# Shaping a nanobody against ADP-ribosylation/crystallin J1

The starting design is a nanobody that rests mainly by its CDR3 loop on ADP-ribosylation/crystallin J1 from Eubacteriales. All structures and outcomes here are computed predictions, and real binding may differ.

Target sequence: MILYRPVGTKELELIKQSEYTKYPARLPEQPIFYPVLNEKYATEIAVWNAKYNDDHKGYVTKFEIDDEYFQHFDIHTVGASYQQEIWVLAQAMEKMHQHMIGKIQVICEIYVNNSVSIF

Starting nanobody: QVKLEESGGGSVQTGGSLRLTCAASGRTSEAPVTGWFRQAPGKEREFVSGIDKFGSNKGYADSVKGRFTISRDNAKNTVDLQMNSLKPEDTAIYYCAASKSLSSLYMLSLYGYWGQGTQVTVSS

This is the structural model for those sequences.
């Protein structure tokens, strides 16, 4: 199963430090990791987050987990039918990484200029 | 149904302060994200600030960073927006909103529940 996670610059640096093998561990006050099922939805989130974050940069990452492990999650449709996500508890992050197939890939880099959109 | 009620709006002079409160009841008390949006006359509704239900992920529009502070009280099911150093361009109707998604504080299309709004007017 292919999943996507929009990330900021700080999270991407931690991914790079892991040699693209791990997303950062969640702190107790950040108990949920919430990757999404659709590249279009992930890209929308990354654009909106870049619009409002400190450096106006965003990235779309892609990773794969085995289909049997994926079946343990409930799919949350949170808007339109393609706006689907799963919620991975912080304590389940290590197990999720063990079920990953291959490495995390950066598939899109976004920079948003707040003054004018030329596109 | 869900209910969001804003309070604390009003009129102040430039440099003044106001504190807005959003009280959630019913299912919105468990919403993953609560946000504040504003709409000035003749303008699109814009994001002001957002907070997740854990209180750990907070976001602000560039125009309000350093002046506004969002906080939540889960025991009271309230989300507050402390607005300091107010400027005339902060004049708008302020809306509390709730989202089903943890994926973005900012993305307007994810907010499905809205209050009626409270007027904030900042005079010169």
């Amino acid at each position: 199963m292919i999943l996507y996670r929009p990330v900021g610059t700080k999270e991407l640096e931690l991914i790079k430090q892991s040699e693209y093998t791990k997303y950062p561990a969640r702190l107790p006050e950040q108990p949920i990791f919430y990757p999404v099922l659709n590249e279009k939805y992930a890209t929308e989130i990354a654009v909106w987050n870049a619009k409002y974050n400190d450096d106006h940069k965003g990235y779309v990452t892609k990773f794969e987990i085995d289909d049997e492990y994926f079946q343990h999650f409930d799919i949350h449709t949170v808007g339109a039918s393609y706006q689907q996500e799963i919620w991975v508890l912080a304590q389940a992050m290590e197990k999720m990484h063990q079920h990953m197939i291959g490495k995390i890939q950066v598939i899109c880099e976004i920079y948003v200029n707040n003054s004018v959109s030329i596109f | 149904q869900v209910k969001l009620e804003e309070s604390g709006g009003g009129s102040v002079q430039t440099g003044g302060s106001l504190r807005l409160t959003c009280a959630a009841s019913g299912r919105t008390s468990e919403a993953p994200v609560t946000g504040w949006f504003r709409q000035a006359p003749g303008k699109e509704r814009e994001f002001v600030s957002g907070i997740d239900k854990f209180g750990s992920n907070k976001g602000y529009a560039d125009s309000v960073k350093g002046r506004f502070t969002i906080s939540r009280d889960n025991a009271k099911n309230t989300v507050d927006l402390q607005m300091n150093s107010l400027k005339p361009e902060d004049t708008a109707i302020y809306y509390c909103a709730a989202s089903k998604s943890l994926s973005s504080l900012y993305m307007l299309s994810l907010y499905g529940y809205w209050g009626q709004g409270t007027q904030v007017t900042v005079s010169s």

Numbering runs sequentially along each chain and follows no antibody scheme. In CDR3, Leu102 lies against the target's Ile32, Tyr34 and Trp87, while Ser101 and Ser103 hydrogen-bond to target Glu85. The binder's Tyr106, Met107 and Leu110 cover a helical stretch of the target from Tyr41 to Tyr52. CDR2 meets the target loop around Pro31, and framework Phe47 and Lys65 reach target Tyr52 and Asp54, respectively.

Each design makes its swaps in the template, meaning the best nanobody so far.

## CDR3 and the neighboring CDR2

Binder Lys100 touches target Val78, and binder Tyr106 lies against target Trp48, Asn49 and Tyr52. What happens with p.Lys100Met and p.Tyr106Asn?

Result: The pair is predicted to destabilize the complex severely, and the template stays. No reliable pose emerges. Losing a large ring against the helix may be costly, but the effect cannot be separated from that of losing the lysine.

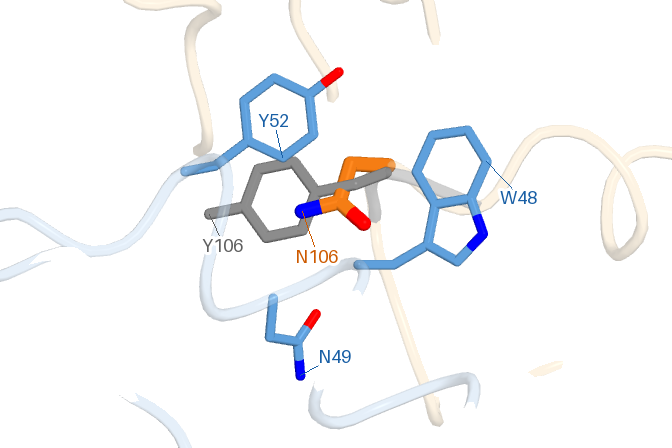
The p.Tyr106Asn swap beside target Trp48, Asn49 and Tyr52, with the old side chain gray, the new one orange and target residues blue. Here and below, any dashes link polar atoms that lie close in one sampled model; the text counts only contacts that most of the models share.

Binder Leu102 sits against target Ile32, Tyr34 and Trp87. How does this patch respond to p.Leu102Phe?

Result: Predicted binding is stronger, and this design becomes the template. Phenylalanine keeps the same neighbors and adds a hydrogen bond from its backbone to target Glu85. A broad ring probably fits this largely aromatic patch better and helps seat the loop.

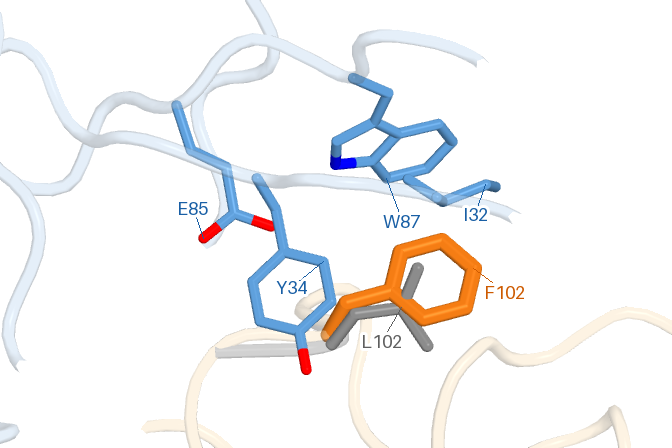
The p.Leu102Phe swap among target Ile32, Tyr34, Glu85 and Trp87.

In CDR2, Phe54 rests on target Pro31 and Ile32; in CDR3, Leu110 meets target Tyr41. What follows from p.Phe54Glu with p.Leu110Phe?

Result: The combination is predicted to be highly damaging and is dropped. The binder cannot be placed with confidence. A carboxylate may suit the nonpolar proline and isoleucine poorly, or the new ring may crowd the helix.

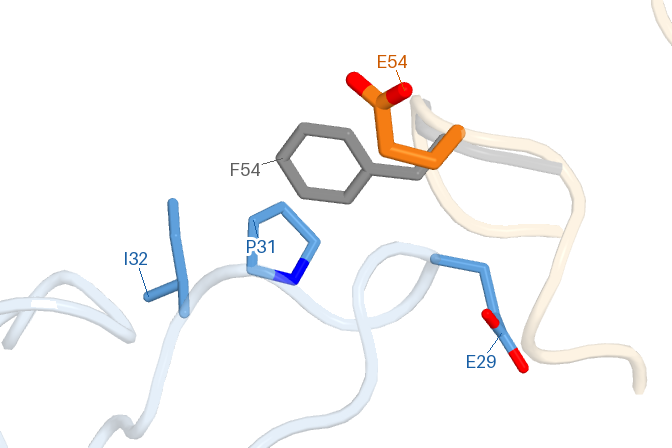
The p.Phe54Glu swap, laid onto the template's pose, near target Glu29, Pro31 and Ile32.

Binder Ser101 hydrogen-bonds to target Tyr41 and Glu85 and touches Val78. What does p.Ser101Lys do there?

Result: This design is predicted to bind far more weakly and has no dependable pose, so serine stays. Although lysine could in principle pair with glutamate, the site probably needs a short side chain that places a hydroxyl precisely.

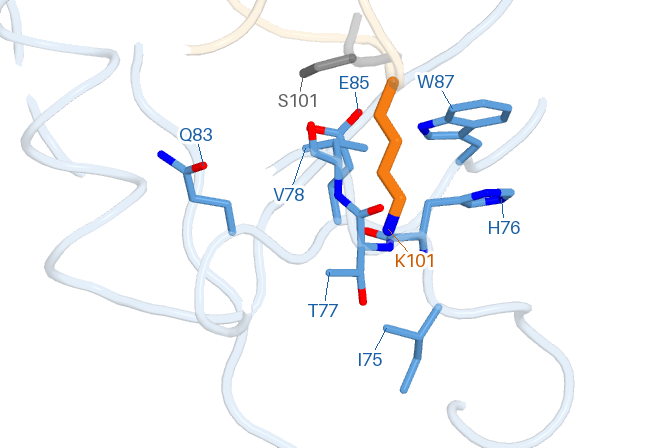
The p.Ser101Lys swap, overlaid on the template's pose, near target Val78, Gln83 and Glu85.

Binder Ser103 touches target Ile45 and hydrogen-bonds to Glu85, while binder Tyr106 now lies on target Asn49 and Tyr52. How do p.Ser103Asn and p.Tyr106Leu fare?

Result: Predicted binding is about the same, leaving the template in place. Asn103 keeps the serine's contacts and also touches target Tyr34, bonding to its backbone. Leu106 reaches only target Tyr52, and binder Ser104 loses its bond to target Asn49. Gains and losses may cancel.

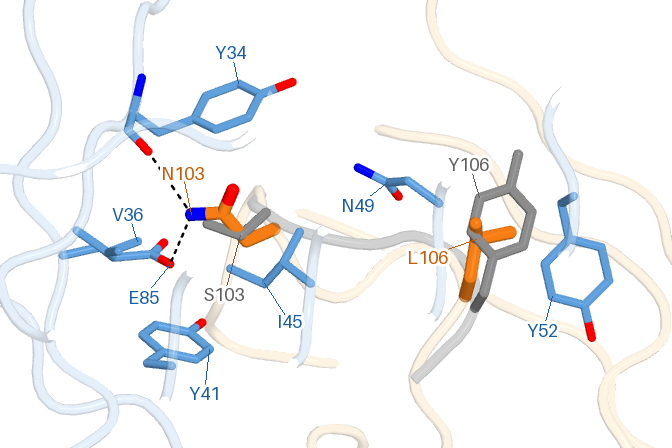
The p.Ser103Asn and p.Tyr106Leu swaps with target Tyr34, Ile45, Asn49, Tyr52 and Glu85.

Binder Phe102 contacts target Ile32, Tyr34 and Trp87, with a backbone bond to Glu85. Does adding a hydroxyl through p.Phe102Tyr matter?

Result: The swap is predicted to be tolerated, without a gain, and is not kept. The contacts are unchanged, suggesting that the ring does the work.

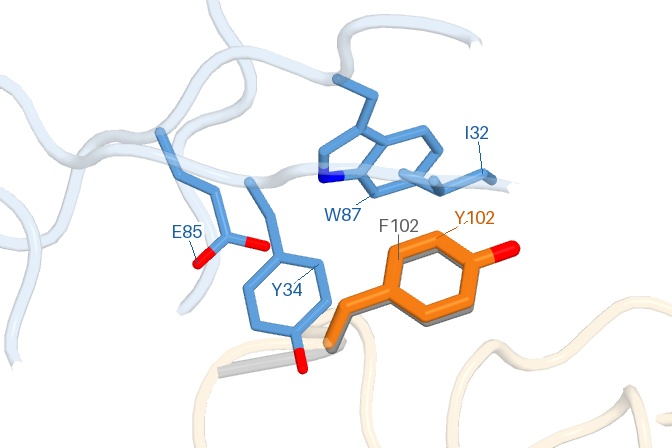
The p.Phe102Tyr swap among target Ile32, Tyr34, Glu85 and Trp87.

Binder Ser104 hydrogen-bonds to target Asn49. What is the effect of p.Ser104Ala?

Result: The swap is predicted to stabilize the complex and joins the template. Alanine has no lasting target contact, but framework Lys65 gains a bond to the backbone of target Tyr52. A polar group gives up water to form an interface bond, so the serine's bond may have been worth little.

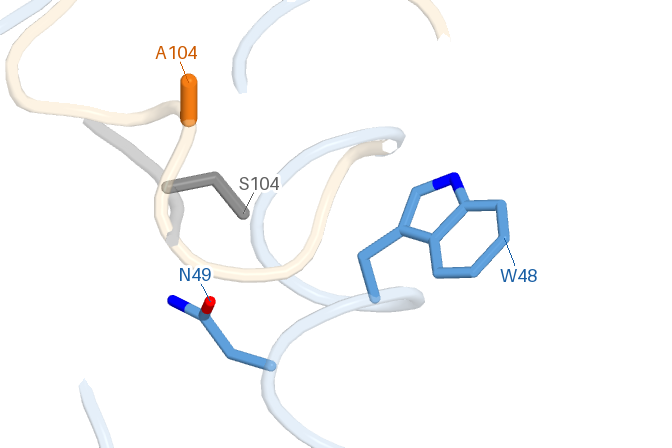
The p.Ser104Ala swap beside target Trp48 and Asn49.

## CDR1 and the center of CDR3

Binder Pro32 touches target Trp87 in this template, whereas binder Leu108 has no consistent target partner. What comes of p.Pro32Lys and p.Leu108Glu?

Result: Together they are computed to be favorable, and both carry forward. Lys32 still touches target Trp87, Glu108 finds no steady partner, and binder Lys65 loses its bond to target Tyr52. These contacts do not explain the gain, and neither swap can be credited alone.

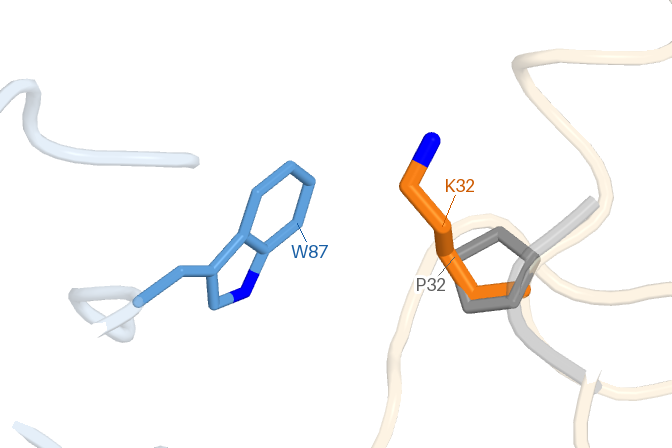
The p.Pro32Lys swap beside target Trp87.

Binder Ser101 bonds to target Tyr41 and Glu85, and binder Tyr106 covers target Trp48, Asn49 and Tyr52. What if p.Ser101Lys comes with p.Tyr106His?

Result: Predicted binding is much weaker, and the template holds. Lys101 touches target Thr77, Val78 and Glu85 and bonds to the backbones of Val78 and Gln83. His106 keeps the tyrosine's neighbors and bonds to target Asn49, while binder Asp62 and Lys65 gain bonds to target His56 and Tyr52. The serine's bonds are gone, however, and the additions apparently cannot replace them.

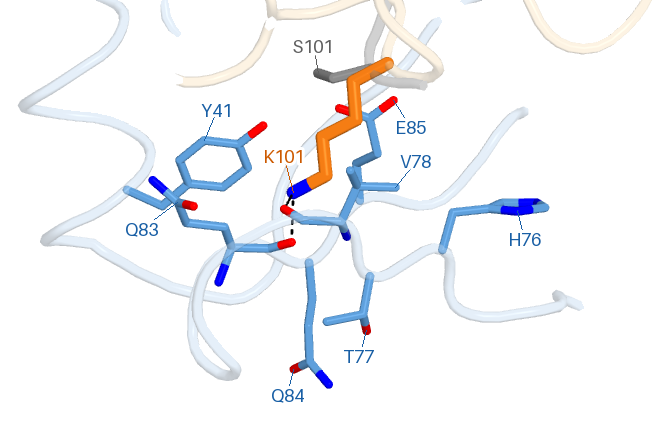
The p.Ser101Lys swap with target Tyr41, Thr77, Val78, Gln83 and Glu85.

Binder Phe102 occupies the patch at target Ile32, Tyr34 and Trp87; binder Ser103 touches target Tyr34 and Ile45 and bonds to Glu85. How do p.Phe102Tyr and p.Ser103Ala compare with them?

Result: The pair is computed to be roughly neutral and is not adopted. Tyr102 preserves the ring's contacts. Ala103 keeps the packing but loses the bond to target Glu85, so this hydroxyl seems dispensable.

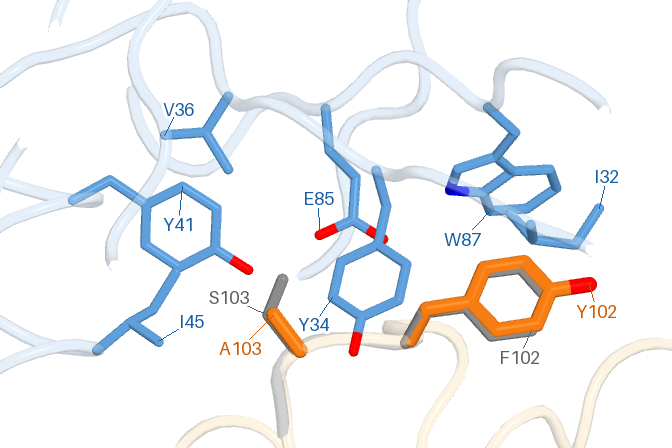
The p.Phe102Tyr and p.Ser103Ala swaps with target Ile32, Tyr34, Ile45, Glu85 and Trp87.

With binder Phe102 spanning target Ile32, Tyr34 and Trp87, what does p.Phe102Val change?

Result: The swap is predicted to destabilize the complex greatly, so phenylalanine remains. Valine touches only target Tyr34, and the backbone bond to Glu85 disappears. It is hydrophobic but probably too short to cover the patch.

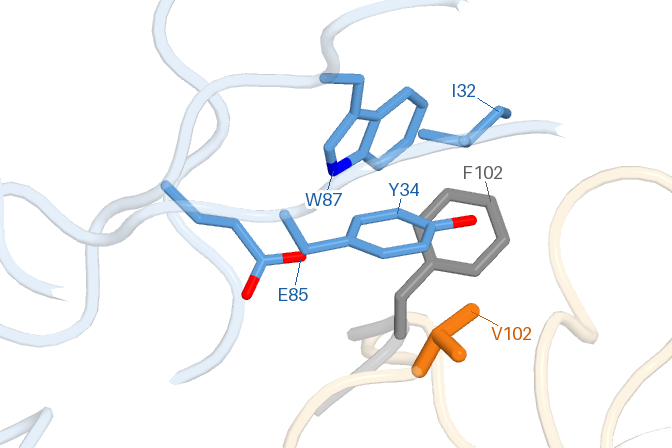
The p.Phe102Val swap among target Ile32, Tyr34, Glu85 and Trp87.

Binder Lys32 leans on target Trp87. What happens when p.Lys32Gln removes its charge?

Result: Predicted binding hardly changes, and lysine stays. Glutamine leans on the same tryptophan, which suggests that the contact does not need a positive charge.

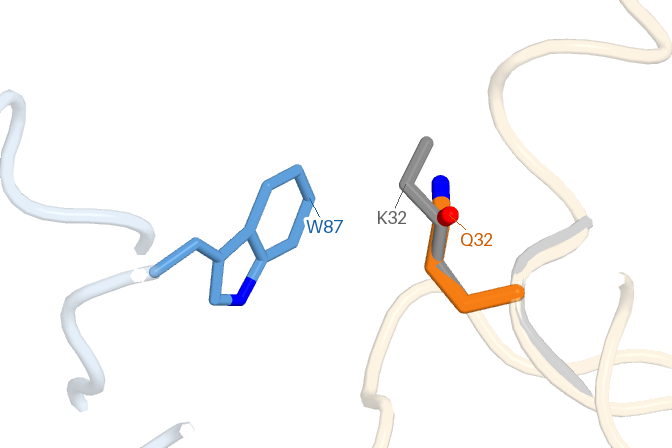
The p.Lys32Gln swap beside target Trp87.

Binder Phe102 meets target Ile32, Tyr34 and Trp87, and binder Ser103 meets target Tyr34 and Ile45; both bond to target Glu85. What follows from p.Phe102Lys with p.Ser103Phe?

Result: This design is computed to be strongly unfavorable and is set aside. Lys102 retains only target Tyr34, Phe103 lies against target Pro6, Tyr34, Val36 and Ile45, and neither bonds to Glu85. CDR2 loses its contact with target Ile32 and its bond to Glu29, although binder Phe54 and Leu110 find new neighbors. A ring one position along apparently cannot stand in for the original.

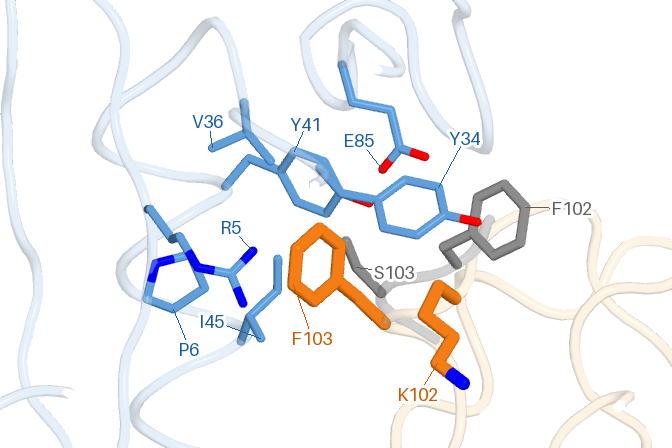
The p.Phe102Lys and p.Ser103Phe swaps with target Pro6, Tyr34, Val36, Ile45 and Glu85.

Binder Val33 has no persistent target contact, while binder Ser103 touches target Tyr34 and Ile45 and bonds to Glu85. What do p.Val33Leu and p.Ser103Ala do together?

Result: The design is predicted to bind more tightly and becomes the template. Ala103 touches target Tyr34, loses Ile45 and bonds to Glu85 through its own backbone. Binder Leu110 gains target Val78 and Gln83, and binder Lys65 regains its bond to target Tyr52. Leu33 has no steady target contact but may adjust the loops from within. That is uncertain, since neither swap is tested alone.

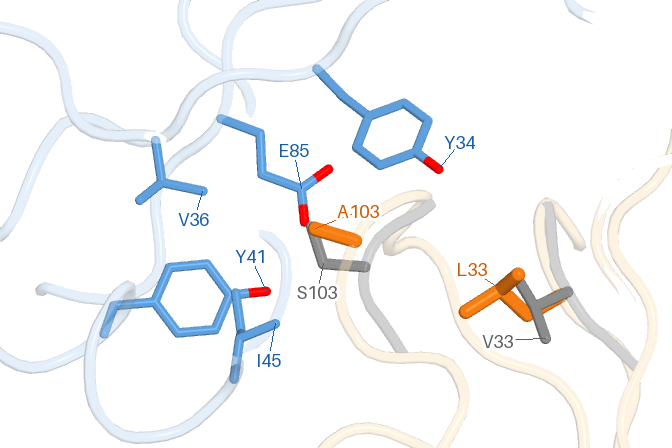
The p.Val33Leu and p.Ser103Ala swaps with target Tyr34, Ile45 and Glu85.

## CDR2 and CDR3 against the target's loops

Binder Ser56 touches target Glu29 and bonds to its backbone. How does p.Ser56Thr fare?

Result: The swap is computed to be about neutral, so serine is retained. Threonine lies against target Glu29 and Gln30 without the hydrogen bond, perhaps an even trade.

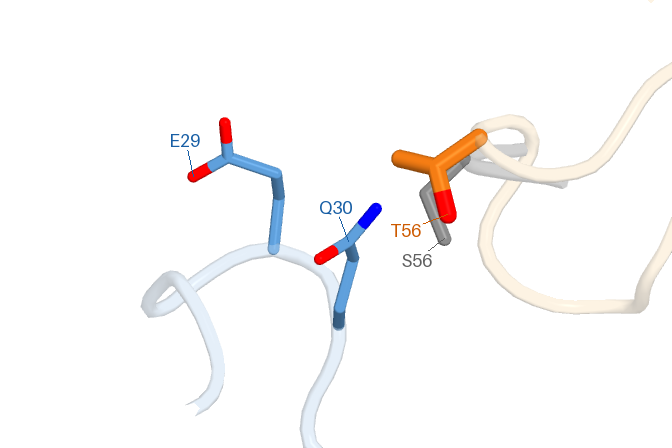
The p.Ser56Thr swap beside target Glu29 and Gln30.

Binder Ser56 bonds to target Glu29, and its neighbor Asn57 only grazes target Tyr34. What about p.Ser56Gly with p.Asn57Gln?

Result: The pair is predicted to be tolerated but no better, and the template stands. The Gly56 backbone bonds to target Gln30, and the longer Gln57 bonds to target Tyr34. This edge seems to accept several polar arrangements.

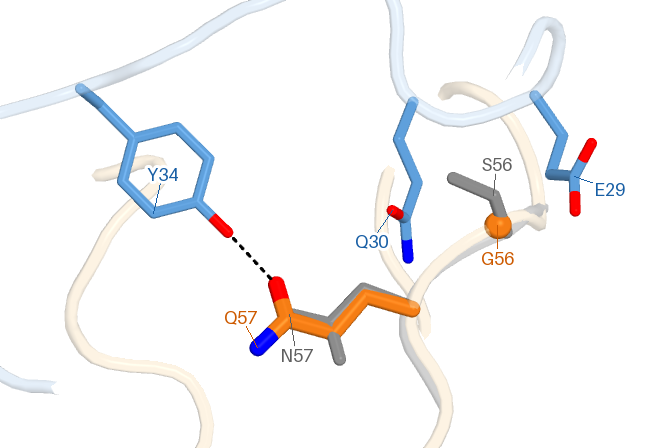
The p.Ser56Gly and p.Asn57Gln swaps with target Glu29, Gln30 and Tyr34.

Binder Ser101 links target Tyr41 and Glu85, while binder Phe102 lies on target Ile32, Tyr34 and Trp87. What is the effect of p.Ser101Arg with p.Phe102Tyr?

Result: Predicted binding is far weaker, no trustworthy pose is found, and neither swap is kept. Because tyrosine alone is tolerated in an earlier template, arginine is the likely cause, presumably fitting as poorly as lysine.

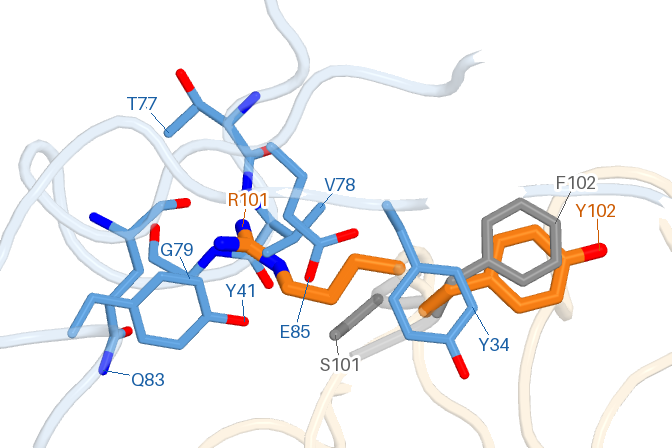
The p.Ser101Arg and p.Phe102Tyr swaps, laid onto the template's pose, near target Tyr34, Tyr41, Val78 and Glu85.

## The whole interface

The best design carries p.Pro32Lys, p.Val33Leu, p.Leu102Phe, p.Ser103Ala, p.Ser104Ala and p.Leu108Glu. It is predicted to bind far more tightly than the starting nanobody, with a confidently modelled interface.

Final nanobody: QVKLEESGGGSVQTGGSLRLTCAASGRTSEAKLTGWFRQAPGKEREFVSGIDKFGSNKGYADSVKGRFTISRDNAKNTVDLQMNSLKPEDTAIYYCAASKSFAALYMESLYGYWGQGTQVTVSS

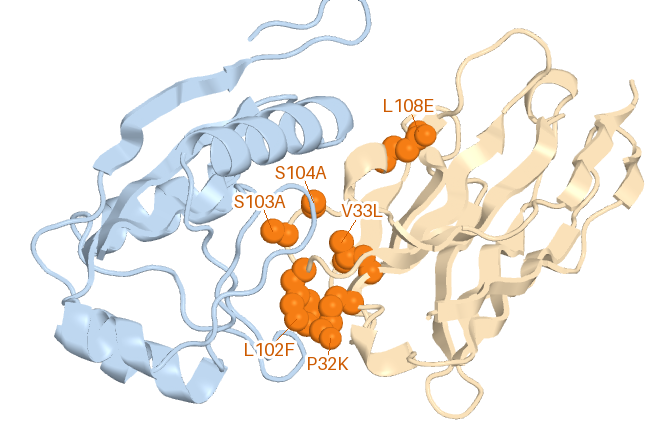
The final complex, with the target pale blue, the binder pale orange and side chains that differ from the start as orange spheres.

The predictions favor a binder built around CDR3 positions 101 to 103. Serine at 101 links target Tyr41 and Glu85. An aromatic ring at 102, phenylalanine or tyrosine, covers target Ile32, Tyr34 and Trp87. Alanine suffices at 103, where the backbone can bond to target Glu85, and is preferred over serine at 104.

Around this center, the favored design keeps large hydrophobic or aromatic side chains: Phe54 on target Pro31 and Ile32, and Tyr106, Met107 and Leu110 along the target's helical stretch. Their individual contributions are not isolated. Binder positions 32, 56 and 57 appear more forgiving.

The predictions argue against long, positive side chains at binder position 101 and against valine at 102. Lysine at 102, phenylalanine at 103 or 110, glutamate at 54, methionine at 100 and asparagine at 106 also deserve caution, though each appears only within an unfavorable pair.